An arginine flanked by a valine and a methionine along one helix marks the binding site on this type II toxin-antitoxin system RelE/ParE family toxin. The binder is a 66-residue minibinder that meets it with two helices. All structures and outcomes described here come from computational prediction rather than experiment.

Target sequence: MIKSFADRRTSAMFQGKTPKGTPADLVARTQRKLVMIDQATQLDDLRVPPSNSLEALKGDRSSQHSIRVNDQWRICFVWQDGDAHDVEFCDYH

Starting binder sequence: SEAERQARHLGEKIALMLRLRDDARRRAGSMSGEQRREARANLAMLAFLERRRARIIEAMRRAEQQ

Co-folded model of the target and the binder:
Amino acid sequence: MIKSFADRRTSAMFQGKTPKGTPADLVARTQRKLVMIDQATQLDDLRVPPSNSLEALKGDRSSQHSIRVNDQWRICFVWQDGDAHDVEFCDYH
Amino acid sequence: SEAERQARHLGEKIALMLRLRDDARRRAGSMSGEQRREARANLAMLAFLERRRARIIEAMRRAEQQ
């Protein structure tokens, strides 16, 4: 379940809003991916579909994972005790 | 109470996915193949959430009968 967000844009999308300057199709795909994260009960749930490209991040984000939205955008999060924290829609290619 | 919170939370996500369905229906005649595949994925998520919410509501109903 999603317990927290790192920014207001990501939180607003999860509440059903469409941020200015973000293409509508990208927002819609991101919203579905956020629902996937919210419904996941274990991290490995997010390996399906394989297009999520679930990845453990490195460096300054070594406590985080990401799933892919498209070639430019990912959703990053901290996974702890069955929940997602600090969920962020980010440009991370 | 926890079951009630979960059902409300799922109701909010169902409302979000219903909006995505309605948007796709308005554009159905002009969608690309990729947009149609995306719309089908959104419908599958909607059905999953609806089944999950229905199970929680049924469980609460059975508990109240005992």

The binder's first helix initially reaches the target's Met1, Phe14, Asp38 and the stretch from Ala28 to Arg32, while its second runs from the target's Asp25 to Gln39. Every mutation is in the binder and is compared with the working design, the best so far.

Trial 1 combines E34A, F48L, L49G and R52H and gives a far poorer predicted binder. Before mutation, Glu34 forms a salt bridge with the target's Arg29, Phe48 and Leu49 rest against its Gln39, Leu49 also meets its Val35, and Arg52 hydrogen bonds to its Gln39. The variant cannot be placed reliably. Smaller side chains and a helix-weakening glycine may all contribute, and the starting design stays.

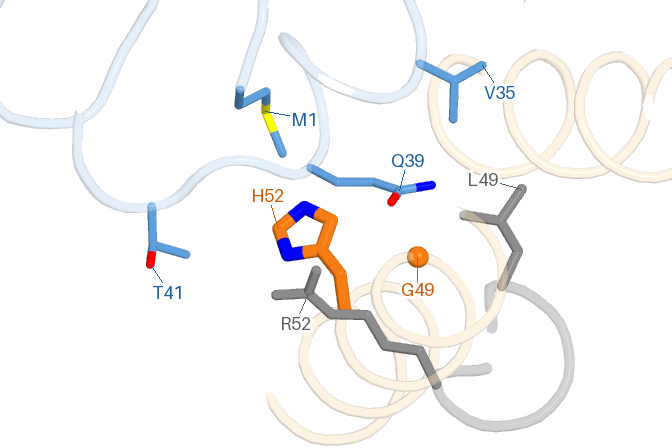
L49G and R52H near the target's Met1, Val35, Gln39 and Thr41, with old side chains gray, new ones orange and target residues blue. The close-ups each come from a single predicted structure, whose polar contacts are dashed; the text follows the consensus of the predictions, so the two can differ.

With E34R and N42D, trial 2 ranks better and becomes the working design. Asp42 replaces a hydrogen bond to the target's Arg32 with a salt bridge. This plausibly outweighs the cost of Arg34, which puts a positive charge beside the target's Arg29 in place of a salt bridge, although neither mutation is tested alone.

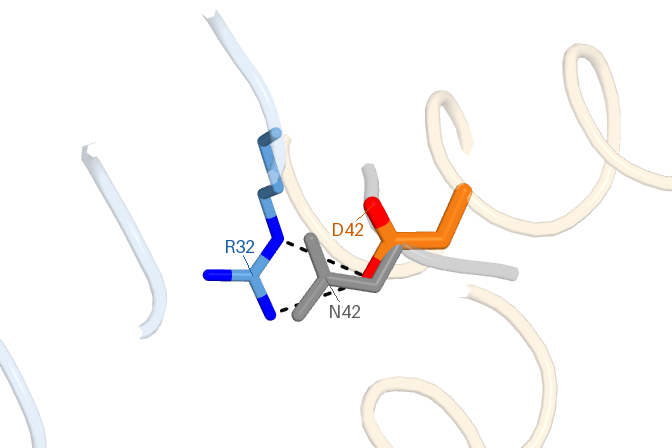
N42D beside the target's Arg32.

Trial 3, L10E with R34E, underperforms in silico and is dropped. Leu10 only grazes the target's Gln39, and neither glutamate finds a lasting partner, so restoring Glu34 does not restore its salt bridge. The binder shifts, and its His9 loses the target's Met1, Phe14 and Asp38.

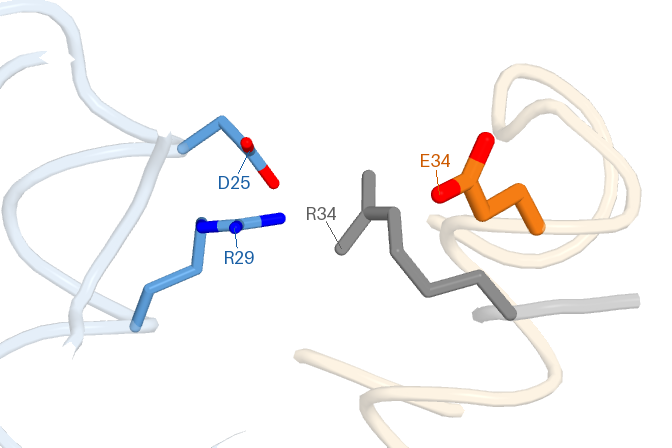
R34E with the target's Asp25 and Arg29.

M45Q, alone in trial 4, is predicted to bind much more weakly and is not kept. Met45 packs against the target's Val35, whereas glutamine only brushes Val35, Met36 and Gln39. A polar amide appears to be a poor substitute for methionine on this hydrophobic patch.

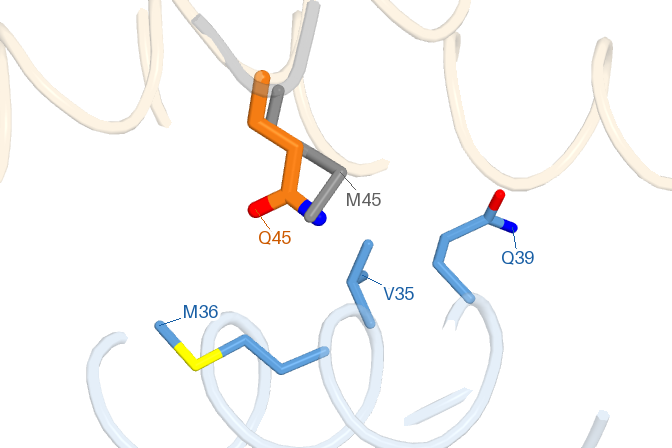
M45Q near the target's Val35, Met36 and Gln39.

In trial 5, L16A and L20Q rank far worse and are discarded. The leucines lie against the target's Gln31 and Ala28, respectively, and without them no dependable pose emerges. Shrinking one and making the other polar probably deprives the first helix of nonpolar support.

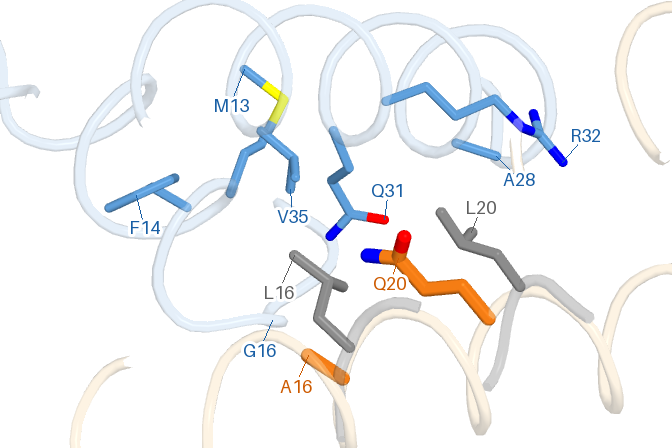
L16A and L20Q laid onto the earlier pose, with the target's Met13, Phe14, Gly16, Ala28, Gln31, Arg32 and Val35.

Trial 6 pairs L10M with R19K and is expected to be a weaker binder, leaving the working design unchanged. Met10 sits more fully against the target's Gln39 than leucine does, while Lys19, like the arginine, only skims the area around the target's Gly16. The binder's Glu38 comes near the like-charged Asp25 of the target, but the binder's Arg34 gains a salt bridge there, so the contacts offer no clear explanation.

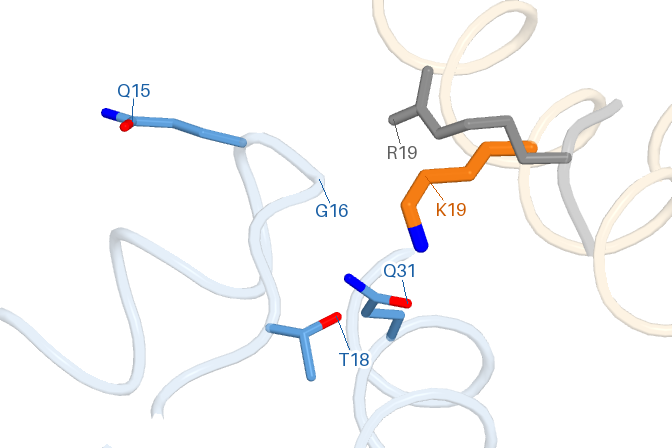
R19K near the target's Gln15, Gly16, Thr18 and Gln31.

R5V, K13M, L16N and L20I make trial 7 a much poorer predicted binder, and none is retained. Arg5 has no regular partner, but Lys13 lies against the target's Phe14 and hydrogen bonds to its backbone, which a methionine side chain cannot do. Both leucines facing the target's Ala28 and Gln31 also change. With no reliable pose, the causes cannot be separated.

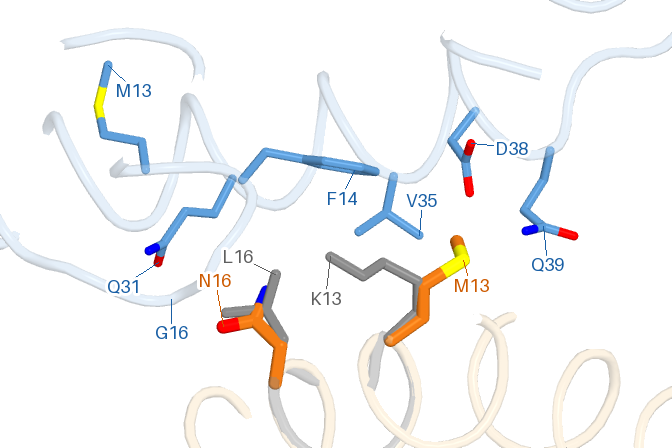
K13M and L16N laid onto the earlier pose, with the target's Met13, Phe14, Gly16, Gln31, Val35, Asp38 and Gln39.

Trial 8, M17N with R52N, also underperforms by a wide margin and is set aside. In the working design, Met17 contacts the target's Val35 and Arg52 hydrogen bonds to its Gln39. The variant's placement is uncertain, perhaps because asparagine is too polar for the first role and too short for the second.

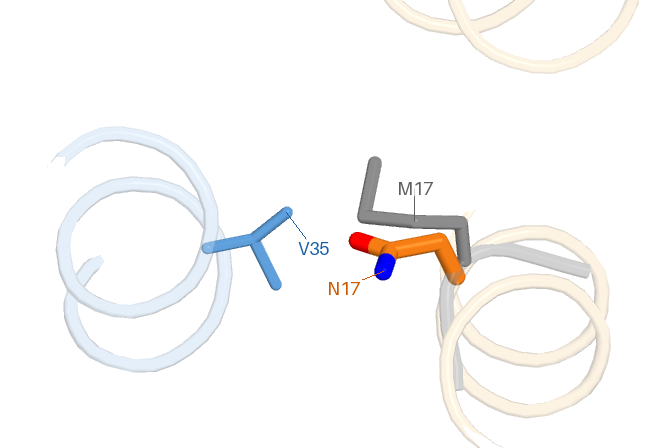
M17N laid onto the earlier pose, beside the target's Val35.

The single mutation L10K in trial 9 is predicted to bind more tightly and is carried forward. Lys10 makes no persistent target contact, giving up leucine's light touch on the target's Gln39, so the benefit seems indirect. The pose shifts: the binder's Gln6 reaches the target's Met1, its Leu16 moves from the target's Gln31 to Val35, and its Leu20 picks up Gln31. The binder's Arg34 also leaves the like-charged Arg29 of the target.

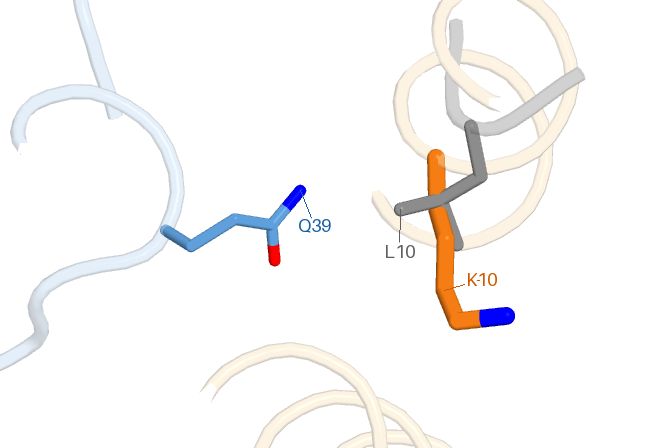
L10K with the target's Gln39.

Trial 10 introduces L20V, Q35N, D42N and E50R and ranks far worse, so the working design stands. Asn42 still lies against the target's Arg32 and Met36 but lacks the aspartate's salt bridges to Arg32 and Lys33. Val20 trades the target's Ala28 for Val35, and binder positions 35 and 50 have little contact before or after. The binder's His9 also leaves the target's Met1 and Phe14. Lost charge pairing and altered packing are both plausible causes.

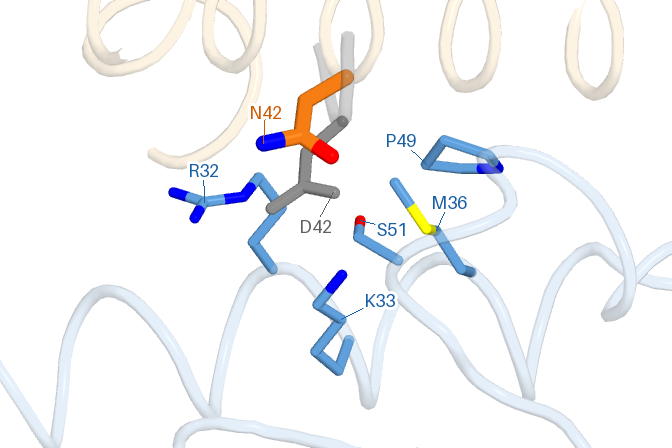
D42N among the target's Arg32, Lys33, Met36, Pro49 and Ser51.

On its own, L46I in trial 11 is expected to be a much weaker binder and is not adopted. Isoleucine meets the same target residues as leucine: Arg32, Val35 and Met36. The differences lie elsewhere, as the binder's Gln6 and His9 lose the target's Met1, and His9 loses Phe14. Branching close to the backbone may change how the helices seat.

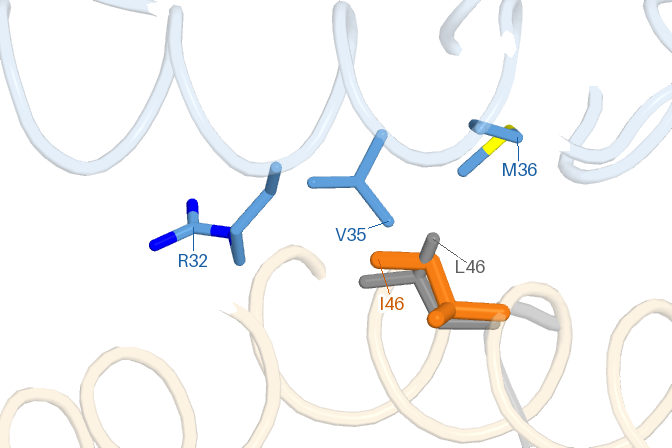
L46I against the target's Arg32, Val35 and Met36.

Trial 12, with H9K, E38D, A41M and R53M, underperforms heavily in silico and is abandoned. His9 contacts the target's Met1 and Phe14 and hydrogen bonds to its Asp38, the binder's Glu38 pairs with the target's Arg29, and Ala41 rests on the target's Pro49. Arg53 hydrogen bonds to the target backbone from Asp38 to Ala40, which methionine cannot reproduce. The variant has no trustworthy pose, and no single mutation can be blamed.

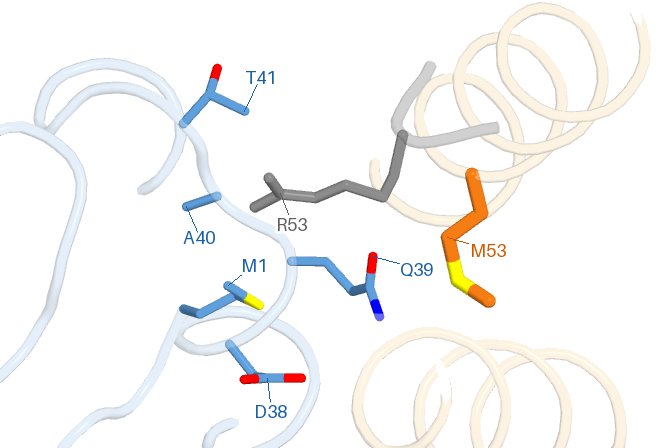
R53M laid onto the earlier pose, with the target's Met1, Asp38, Gln39, Ala40 and Thr41.

Q35E, A41D, L46I and E50L together make trial 13 a better predicted binder, and all enter the working design. Leu50 settles against the target's Gln39, which glutamate only grazes. Glu35 remains marginal beside the target's Arg29, Asp41 keeps the contact with its Pro49, and Ile46 keeps leucine's partners. The added packing or the extra acidity near a basic surface may help, but neither is isolated. Given trial 11, the effect of Ile46 appears to depend on the surrounding sequence.

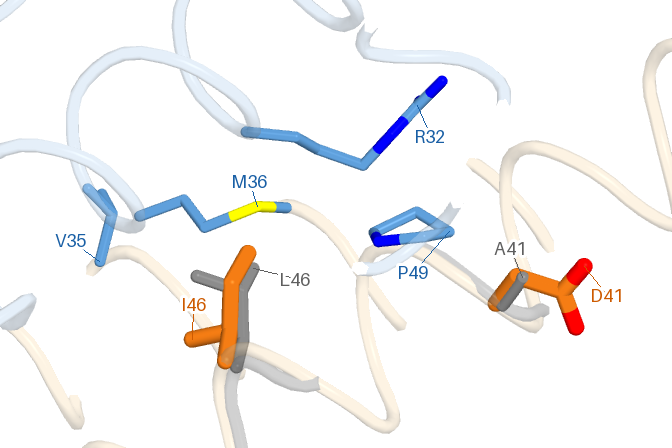
L46I and A41D with the target's Arg32, Val35, Met36 and Pro49.

Trial 14, L16Y with L20V, is predicted to bind far more weakly and is not taken up. Leu16 contacts the target's Val35, and Leu20 its Ala28, Gln31 and Arg32, but neither replacement holds a contact. The binder moves to a different pose, suggesting that a bulky ring and a shorter branched side chain do not fit this surface together.

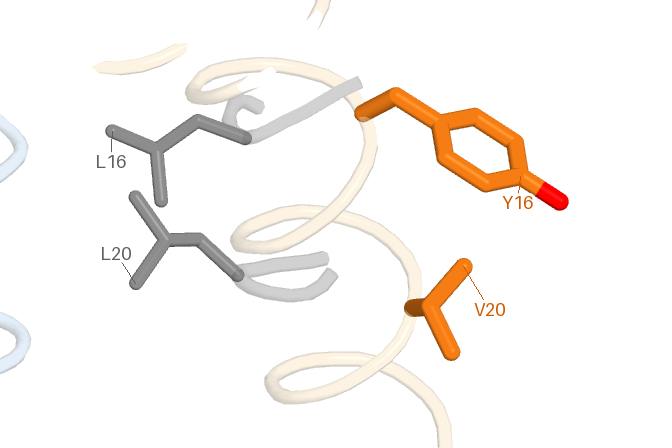
L20V and L16Y, with the old binder laid onto the new pose and no target residue close enough to draw.

L20F alone, in trial 15, ranks much worse, and the leucine stays. Phenylalanine keeps none of the contacts with the target's Ala28, Gln31 and Arg32, and the binder's His9 again loses the target's Met1 and Phe14. Both side chains are hydrophobic, so size and shape are the likely issue.

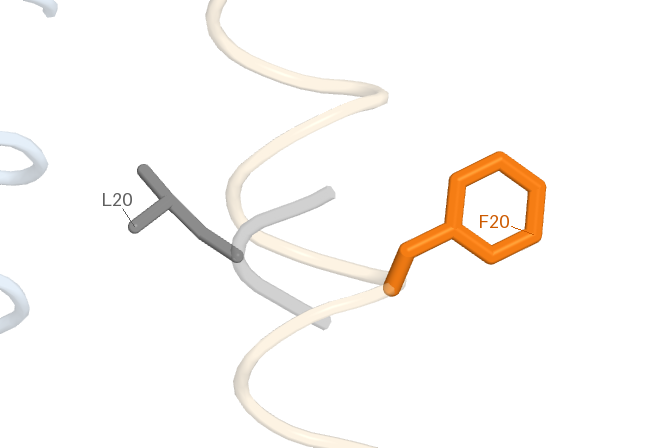
L20F, with the old binder laid onto the new pose and no target residue close enough to draw.

Trial 16 combines L20V with E35D and is a far poorer predicted binder, so neither is kept. Asp35 gains a salt bridge with the target's Arg29, but Val20 retains only the target's Gln31 and Arg32, losing Ala28. The binder's Gln6 and His9 also come off the target's Met1. The new charge pair apparently cannot offset the lost packing.

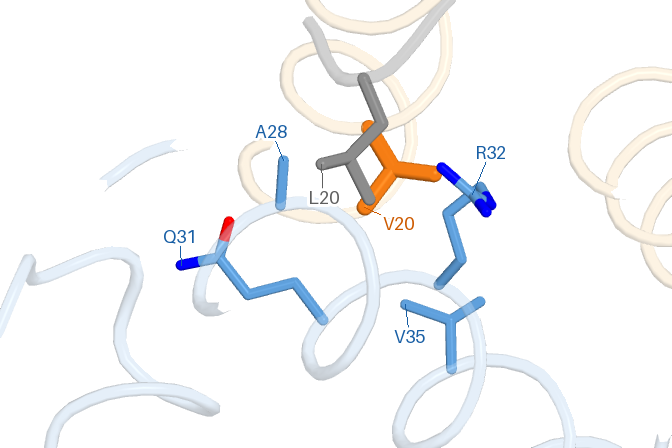
L20V near the target's Ala28, Gln31, Arg32 and Val35.

The best design overall is that of trial 13, carrying L10K, E34R, Q35E, A41D, N42D, L46I and E50L. It ranks far better than the starting design, and its interface is predicted with confidence.

Final binder sequence: SEAERQARHKGEKIALMLRLRDDARRRAGSMSGRERREARDDLAMIAFLLRRRARIIEAMRRAEQQ

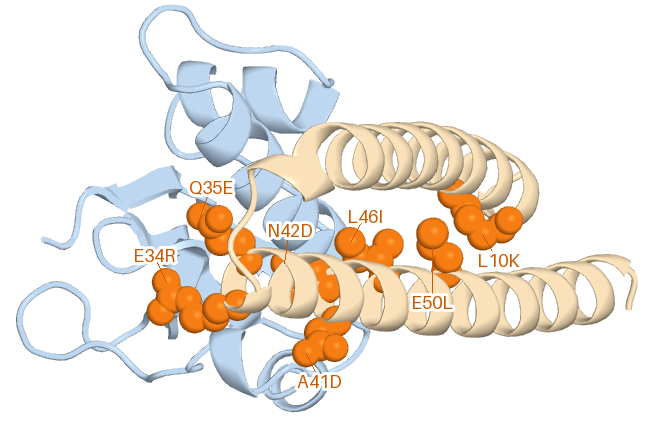
The whole final complex, with the target pale blue, the binder pale orange and side chains that differ from the start as orange spheres.

Against this target, the predictions favor a nonpolar center bordered by matched charges. Binder Leu20 fits the target's Ala28, Gln31 and Arg32, while binder Leu16, Met45, Ile46 and Leu49 cover the patch around the target's Val35 and Met36, and Leu50 meets its Gln39. Acidic side chains suit the basic stretch, with binder Asp42 facing the target's Arg32 and Lys33, and binder Glu38 facing its Arg29. At the edges, binder His9 and Lys13 hold the region around the target's Phe14, and binder Arg52 and Arg53 supply long polar side chains for the target's Thr41, Asp45 and Gln39. Lysine is preferred to leucine at binder position 10, despite making no steady contact.

The predictions disfavor glutamine at binder position 45 and phenylalanine at position 20. Every other variant that replaces Leu16 or Leu20 also ranks far worse, though always with accompanying mutations. Changes that pull the binder's His9 off the target's Met1 and Phe14 consistently go with weaker predicted binding, even when a new salt bridge forms elsewhere.